# Minibinder design against a hemerythrin-like domain-containing protein from Sulfurimonas sp.

Target sequence: MIAQEQLPMVAMPSMNDIHLEDMILINQLSSAAQGKNIAATKIFLEELVEHSIAHFSTEEAMMKEHNFPSYSIHKAEHDRVLKELNNITRIFSEGEGDFSLITSYVDGSLIPWLLNHTEILDTDTAIFLVNATKS

Starting binder sequence: SPEAEAEAESLVREILRLLRRRRREKRANRGAGPDSPETRALQYRIVRLMGRLMAVIDELPPPLARQYNEILYALRRANAAQ

Co-folded model of the target and the binder:
Amino acid sequence: MIAQEQLPMVAMPSMNDIHLEDMILINQLSSAAQGKNIAATKIFLEELVEHSIAHFSTEEAMMKEHNFPSYSIHKAEHDRVLKELNNITRIFSEGEGDFSLITSYVDGSLIPWLLNHTEILDTDTAIFLVNATKS
Amino acid sequence: SPEAEAEAESLVREILRLLRRRRREKRANRGAGPDSPETRALQYRIVRLMGRLMAVIDELPPPLARQYNEILYALRRANAAQ
């Protein structure tokens, strides 16, 4: 579970909305898995995958448009997380509802990644804005 | 029925997307002022789809209906929190 105040805010407001939506979906997924609700867990996993595709595509476009030097590193992390999310979703859907797989992935990998990713993105965005004002 | 389950799943996903859109619209409008026409339209659609979801849940076998009622409860809380 993540609280809204744990989530770093970046200088681009539209990105903050997207990251807040990640938090909400992750918390809904975690609650569904903790409650051992197969239908809810499946649906929230699938929505998280769909939202992550849109989230990462939006960030990548922004970084590419503004020539962020860290673009390739962020894209590689995005590609890795999407692969992980798709794999976890497939395993859950093909299995018999391994809820501990979901909670272990969310708490041990996804949440830590999201918090660190948004902190790094905030730093890169701030550097970009400082550099843009000096040109 | 498989048709009812597919419809329930589709309704839940659409409601989730509309809730995200409404949250974005309210944040863009500073959230403290009067709701925009777009925000009000989203609210009406969310409520209508929740009503349809309730009707579809009644068609589901009891174990599955219980799962979807938990989802509906979560959606109602998310709707009220905005």
């Amino acid at each position: 579970m993540i609280a809204q105040e744990q989530l770093p805010m970046v200088a681009m407001p539209s990105m903050n909305d997207i990251h807040l939506e990640d938090m909400i979906l992750i918390n809904q997924l975690s609650s569904a898995a903790q409650g051992k609700n197969i239908a809810a867990t499946k649906i929230f996993l699938e929505e998280l995958v769909e939202h992550s595709i849109a989230h990462f595509s939006t960030e990548e476009a922004m970084m590419k448009e503004h020539n962020f030097p860290s673009y390739s590193i962020h894209k590689a992390e995005h590609d890795r997380v999407l692969k992980e999310l798709n794999n976890i979703t497939r395993i859950f859907s093909e299995g018999e509802g391994d809820f501990s797989l979901i909670t272990s992935y969310v708490d041990g990998s996804l949440i830590p990644w999201l918090l660190n990713h948004t902190e790094i993105l905030d730093t890169d965005t701030a550097i970009f804005l400082v550099n843009a004002t000096k040109s | 029925s498989p048709e009812a389950e597919a419809e329930a799943e589709s309704l839940v996903r659409e409601i989730l997307r509309l809730l995200r859109r409404r949250r974005r619209e309210k944040r863009a409008n500073r959230g403290a002022g009067p709701d925009s026409p777009e925000t009000r339209a989203l609210q009406y659609r969310i409520v209508r789809l929740m009503g349809r979801l309730m009707a579809v849940i009644d068609e589901l076998p009891p174990p599955l209906a219980r799962q979807y009622n938990e989802i509906l409860y979560a959606l109602r809380r998310a709707n009220a929190a905005q």

The structures and binding effects described here are a model's predictions, plausible but not measured.

## The middle of helix 1 and the patch around target D17

The first mutant, L16F, was computed to be unfavorable. L16, on the binder's helix 1, had rested against target F44 and E47, and with phenylalanine there the binder could not be placed reliably. The rigid, bulkier ring may not have fitted the space that leucine filled.

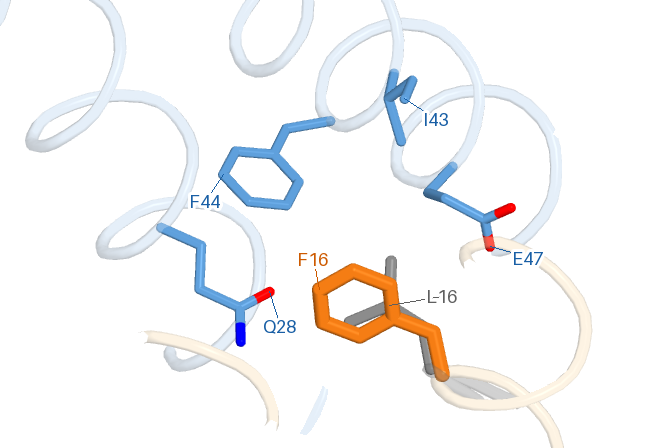
Binder change L16F near target Q28, I43, F44 and E47, with the old side chain in gray, the new one in orange and target residues in blue. Here and below, any dashes link polar atoms that lie close in one sampled model; the text follows the consensus of the predictions, so the two can differ.

R27D was predicted to be damaging. Binder R27, further along helix 1, had lain against target D17 and formed a salt bridge with it. The change put a negative charge where it would probably repel D17, and the model found no dependable binding arrangement.

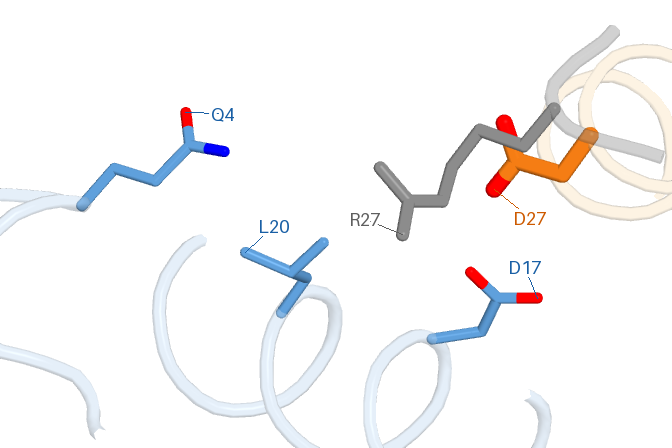
Binder change R27D, shown with target Q4, D17 and L20.

With R27S, the modelled interface improved. The small, neutral serine only grazed target D17, but binder R23 took over the salt bridge and also hydrogen-bonded to the D17 backbone, giving up its contact with target I24. Binder R13 settled against target E46 and lost its salt bridge to E50. Serine may have left room for R23 without introducing the repulsion expected from aspartate. This mutant became the current lead.

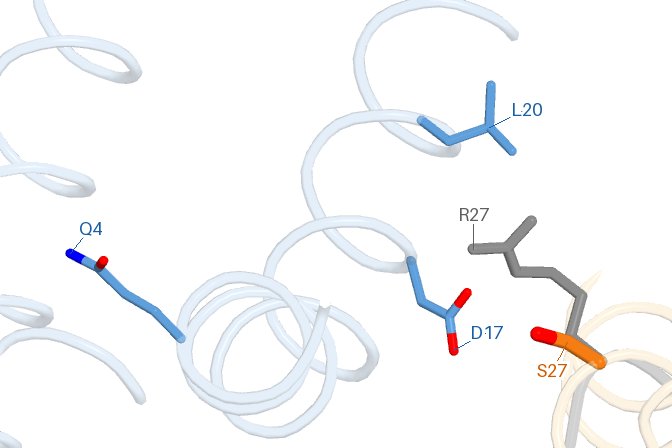
Binder change R27S, shown with target Q4, D17 and L20.

## The acidic face of the target and the loop at N37

R20Y/E70D was computed to be strongly unfavorable. In the current lead, binder R20 touched target E21 and formed a salt bridge with E47, while binder E70, on helix 3, hydrogen-bonded to the target's loop residue N37. Tyrosine removed a positive charge and aspartate shortened the reach toward the loop. The mutant had no trustworthy pose, and either change could have been responsible.

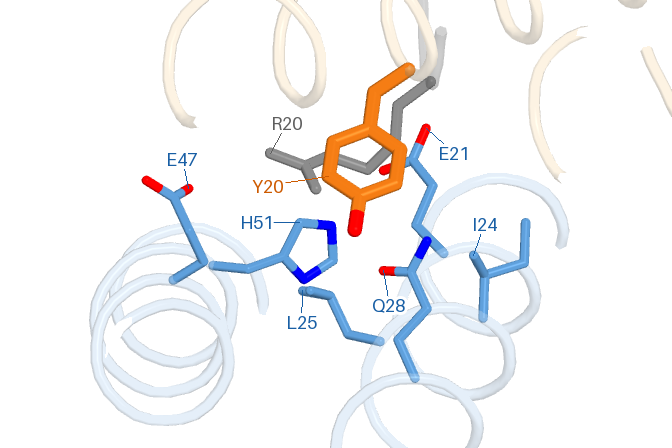
Binder change R20Y among target E21, I24, L25, Q28, E47 and H51.

Under R13P, the modelled interface deteriorated sharply. Binder R13 had lain along target E46 and E47, forming salt bridges with both, and the mutant's placement was uncertain. Proline cannot pair with these acids, and because it lacks a backbone NH it may also have distorted helix 1.

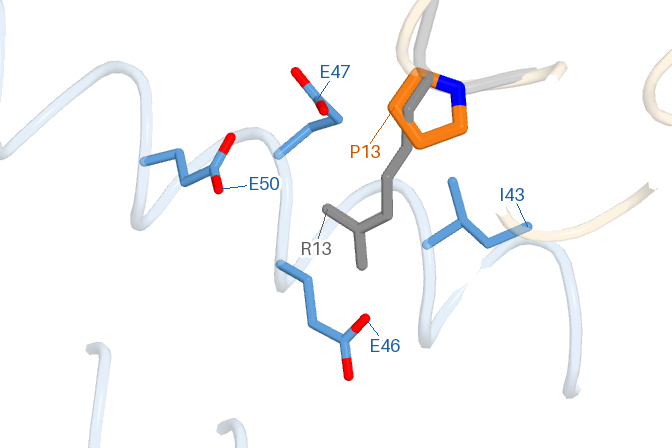
Binder change R13P, overlaid on the earlier design's pose, with target I43, E46, E47 and E50.

L16F, now made in the lead carrying S27, was predicted to be severely damaging. Binder L16 contacted target F44 in this background, and its replacement again left the model unsure of the complex. The repeat supported the idea that this site suited leucine better than a larger aromatic group.

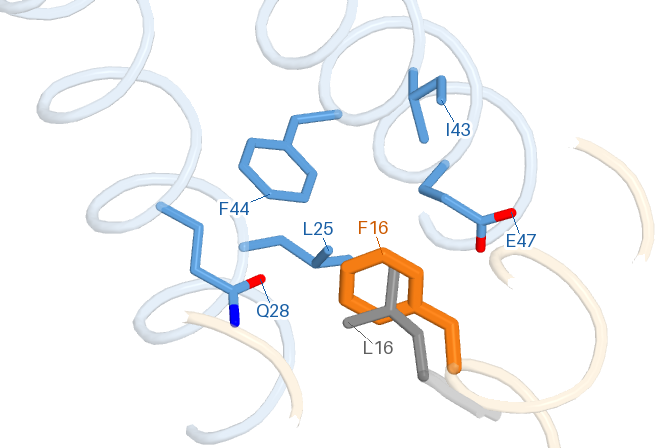
Binder change L16F beside target L25, Q28, I43, F44 and E47.

The mutant E9D/R13L was computed to be highly unfavorable. Binder E9, near the start of helix 1, had formed a salt bridge with target K42 and leaned on I43, although it also sat close to the like-charged E46. Aspartate kept that charge on a shorter side chain, while leucine could not replace the salt bridges from binder R13 to target E46 and E47. No reliable pose emerged, and the two effects could not be separated.

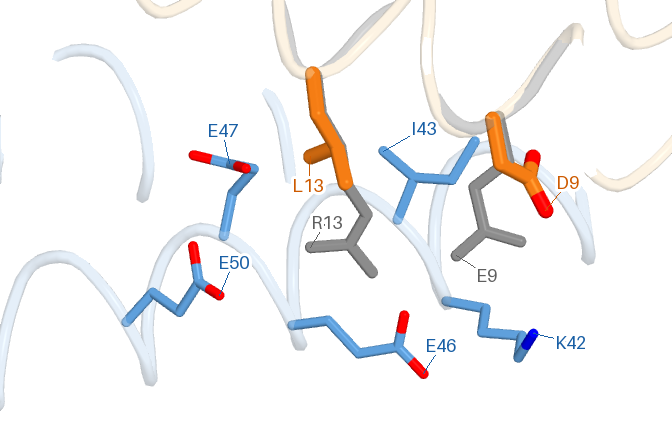
Binder changes E9D/R13L, overlaid on the earlier design's pose, with target K42, I43, E46, E47 and E50.

With R17Q/Q67R, the modelled interface deteriorated greatly. Binder R17 on helix 1 had formed salt bridges with target E47 and E50, which neutral glutamine cannot make. Binder Q67 on helix 3 had nestled against target N37 and A39, with a backbone hydrogen bond to N37 and a hydrogen bond to the A39 backbone. Both helices were thus altered at contact points, and the binder's position became uncertain.

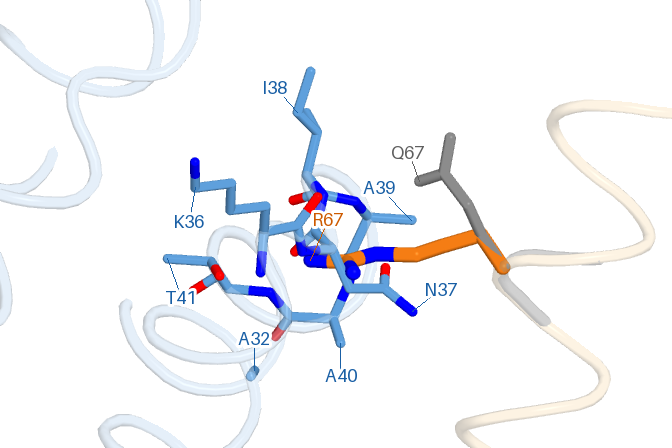
Binder change Q67R, overlaid on the earlier design's pose, with target A32, K36, N37, I38, A39, A40 and T41.

Q67R alone was also predicted to be very damaging, again without a credible pose. The glutamine amide can both donate and accept hydrogen bonds, and its length apparently suited the spot where the target's N37 loop enters a helix. Arginine is longer, charged and only a donor. This change could have accounted for the preceding result, leaving the effect of R17Q unknown.

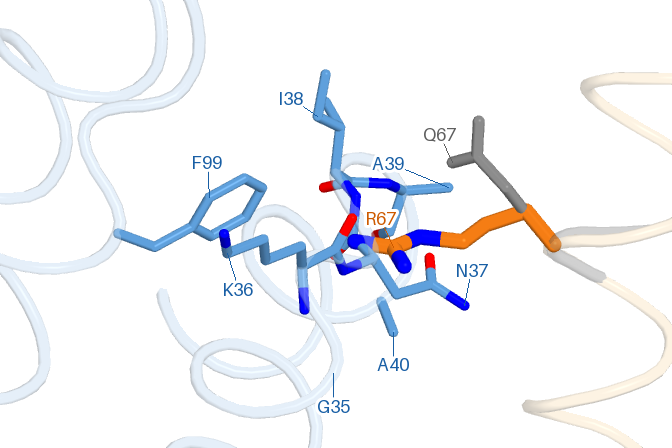
Binder change Q67R, overlaid on the earlier design's pose, with target G35, K36, N37, I38, A39, A40 and F99.

E9F/L64F was computed to be very unfavorable. Phenylalanine at binder position 9 gave up the salt bridge to target K42 and put a nonpolar ring beside charged residues. Binder L64 on helix 3 had no consistent target contact, so enlarging it might instead have disturbed the binder's own packing. The model did not settle on a complex, and neither change could be singled out.

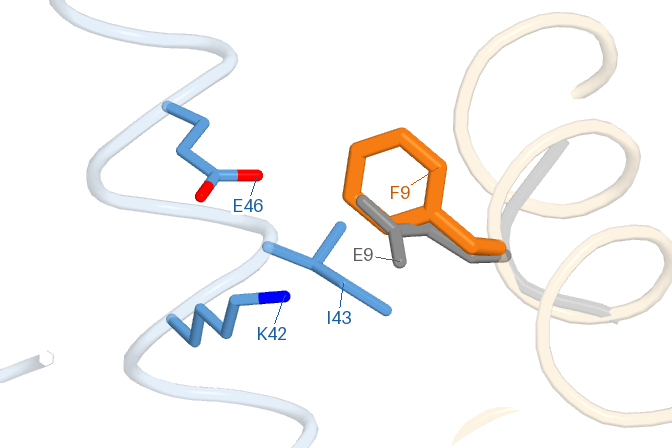
Binder change E9F, overlaid on the earlier design's pose, with target K42, I43 and E46.

R13I was predicted to be heavily damaging and gave no well-defined pose. Isoleucine is short, branched and uncharged, so it could not reproduce the salt bridges from binder R13 to target E46 and E47. Together with the proline and leucine mutants, it suggested that this acidic patch called for a long, positive side chain.

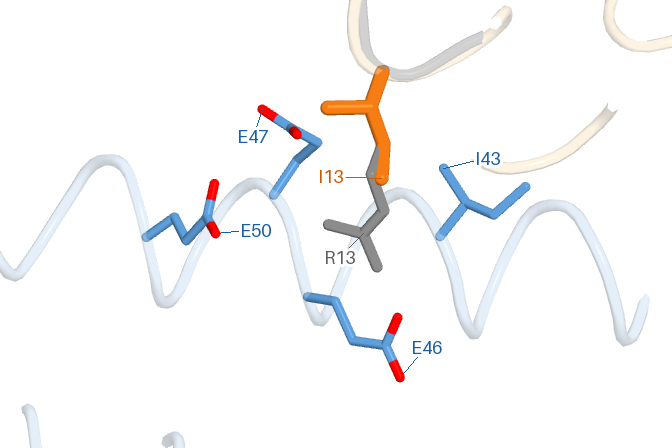
Binder change R13I, overlaid on the earlier design's pose, with target I43, E46, E47 and E50.

## The surface around target Q28 and E21

With A78Q, the modelled interface improved greatly. Binder A78, near the end of helix 3, had made no lasting contact with the target, whereas glutamine reached across and hydrogen-bonded to target Q28. Two amides make compatible partners, and the new link probably anchored this end of the helix. The mutant became the current lead, carrying R27S/A78Q.

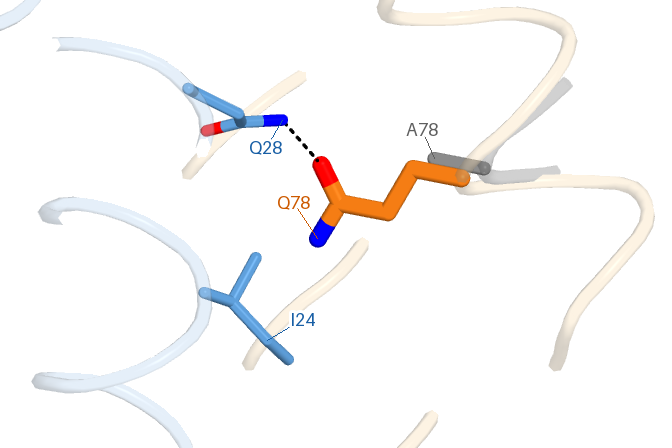
Binder change A78Q facing target I24 and Q28.

R20Y on its own was computed to be strongly unfavorable. Binder R20 had touched target E21 and formed a salt bridge with E47. Tyrosine kept the E21 contact and also reached target L25 and H51, but the salt bridge was gone. The extra packing apparently did not make up for losing a positive charge between acidic residues.

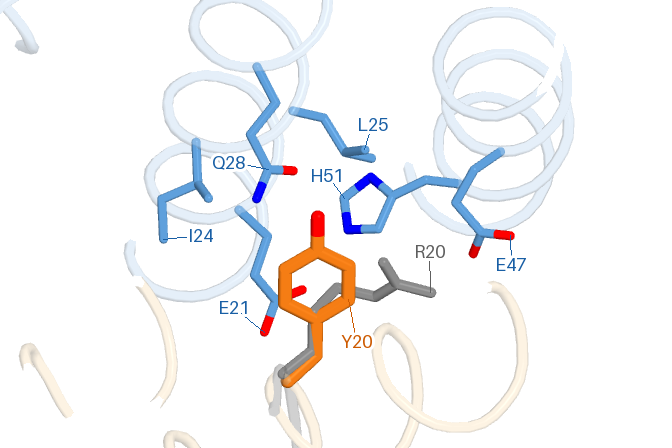
Binder change R20Y, shown with target E21, I24, L25, Q28, E47 and H51.

## The start of helix 1 and target I43

E9H/V12A was predicted to be advantageous. Histidine at binder position 9 kept the contact with target I43 and gave up the salt bridge to K42, but it hydrogen-bonded to E46, which the glutamate had faced with a like charge. Binder V12 had rested on target I43, and the smaller alanine only brushed it. Binder R24 also lost a contact with target D17.

Replacing a repulsion with a hydrogen bond was a plausible source of the gain, and neither aspartate nor phenylalanine had offered that bond. However, neither change was tested alone, so the credit belonged to the pair. Both joined R27S/A78Q in the current lead.

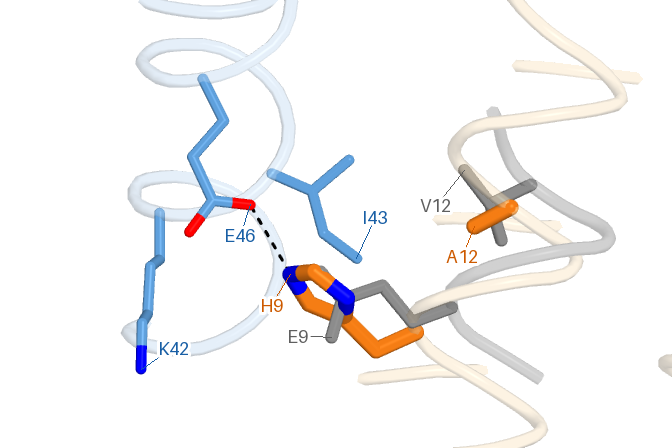
Binder changes E9H/V12A beside target K42, I43 and E46.

## Polar contacts along helices 1 and 3

R20N was computed to be unfavorable. In the current lead, binder R20 lay against target E21 and H51 and formed a salt bridge with E47. The shorter, neutral asparagine retained only the E21 contact, and binder R13 no longer rested against E47. As with tyrosine, the missing charge was a likely cause.

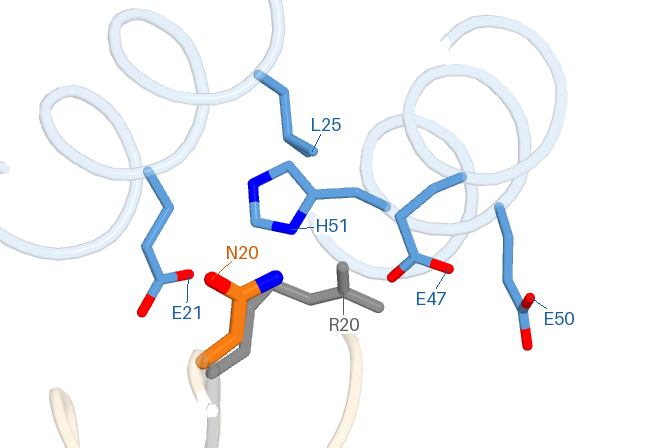
Binder change R20N among target E21, L25, E47, E50 and H51.

Q67T made the modelled interface deteriorate substantially. Threonine kept the backbone hydrogen bond and the packing with target N37, but lost the contact with A39 and the hydrogen bonds to the backbone of I38 and A39. Neighboring binder Y68 also lost touch with target I43. Threonine seemed too short to reach the target's main chain, and with the arginine result this pointed to a need for glutamine's particular length and amide group.

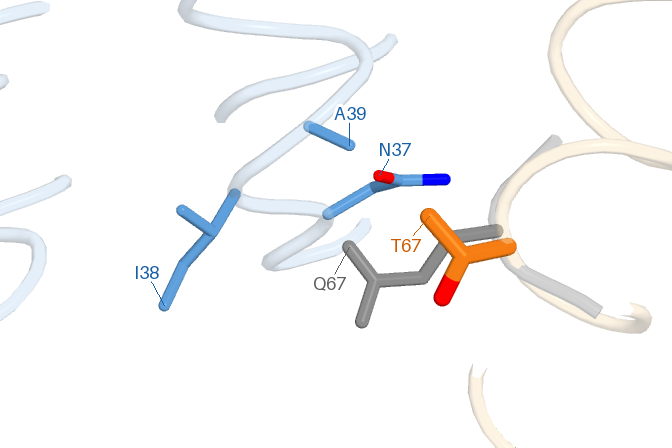
Binder change Q67T next to target N37, I38 and A39.

R13M was predicted to be damaging. Methionine still lay along target E46 and E47 and added a contact with I43, but it could not keep the salt bridges that binder R13 made with E46, E47 and E50 in this lead. Elsewhere, binder R23 lost its salt bridge to target D17, and binder Q67 its hydrogen bond to the I38 backbone. A long, flexible side chain appeared to preserve the packing without replacing the charge.

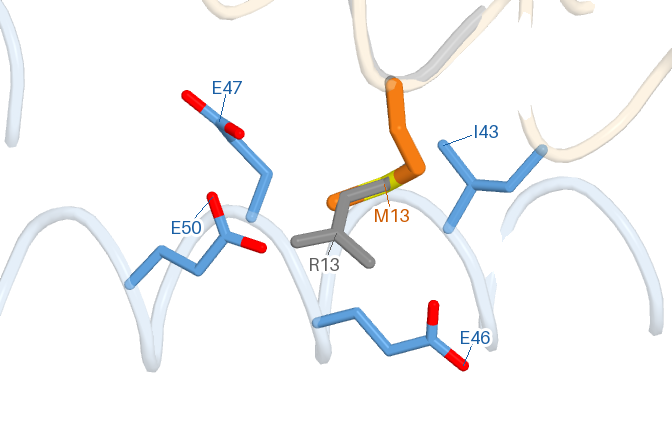
Binder change R13M, shown with target I43, E46, E47 and E50.

## The whole interface

The best design overall carried E9H/V12A/R27S/A78Q. It was computed to be far more favorable than the starting binder, and its interface was predicted with confidence.

Final binder sequence: SPEAEAEAHSLAREILRLLRRRRREKSANRGAGPDSPETRALQYRIVRLMGRLMAVIDELPPPLARQYNEILYALRRQNAAQ

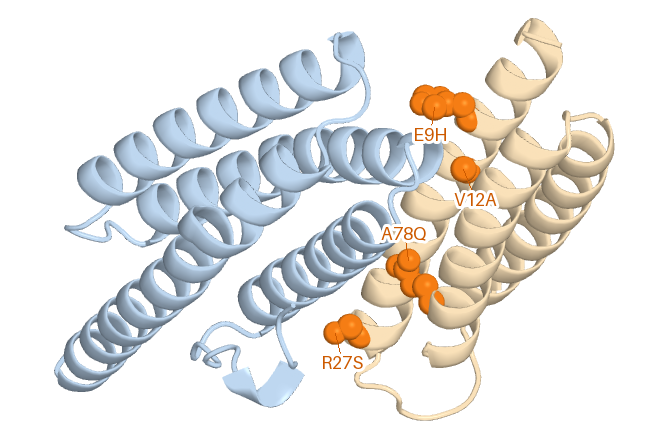
The final complex, with the target in pale blue, the binder in pale orange and side chains that differ from the start as orange spheres.

The predictions favored long, positive side chains on helix 1 facing the target's acids. In the final model, binder R13 paired with target E46, E47 and E50, R17 with E50, R20 with E47, R23 with D17 and R24 with E21, although only R13 and R20 were tested individually among these. Amid the charges, binder L16 fitted against target F44 and E47. At the ends of this stretch, the model preferred a small, neutral S27, which ultimately hydrogen-bonded to target D17, and H9 bonded to target E46, the latter tested only together with A12.

On helix 3, the predictions favored glutamine at position 67 for the target's N37 to A39 backbone, and at position 78, where it hydrogen-bonded to target Q28 and lay against I24. Binder E70 hydrogen-bonded to target N37, while Y68 and I71 covered the nonpolar patch of target A39, A40 and I43, though none of these was changed alone. The changes to avoid, by these predictions, were uncharged replacements for binder R13 or R20, phenylalanine at 16, an acid at 27, and arginine or threonine at 67.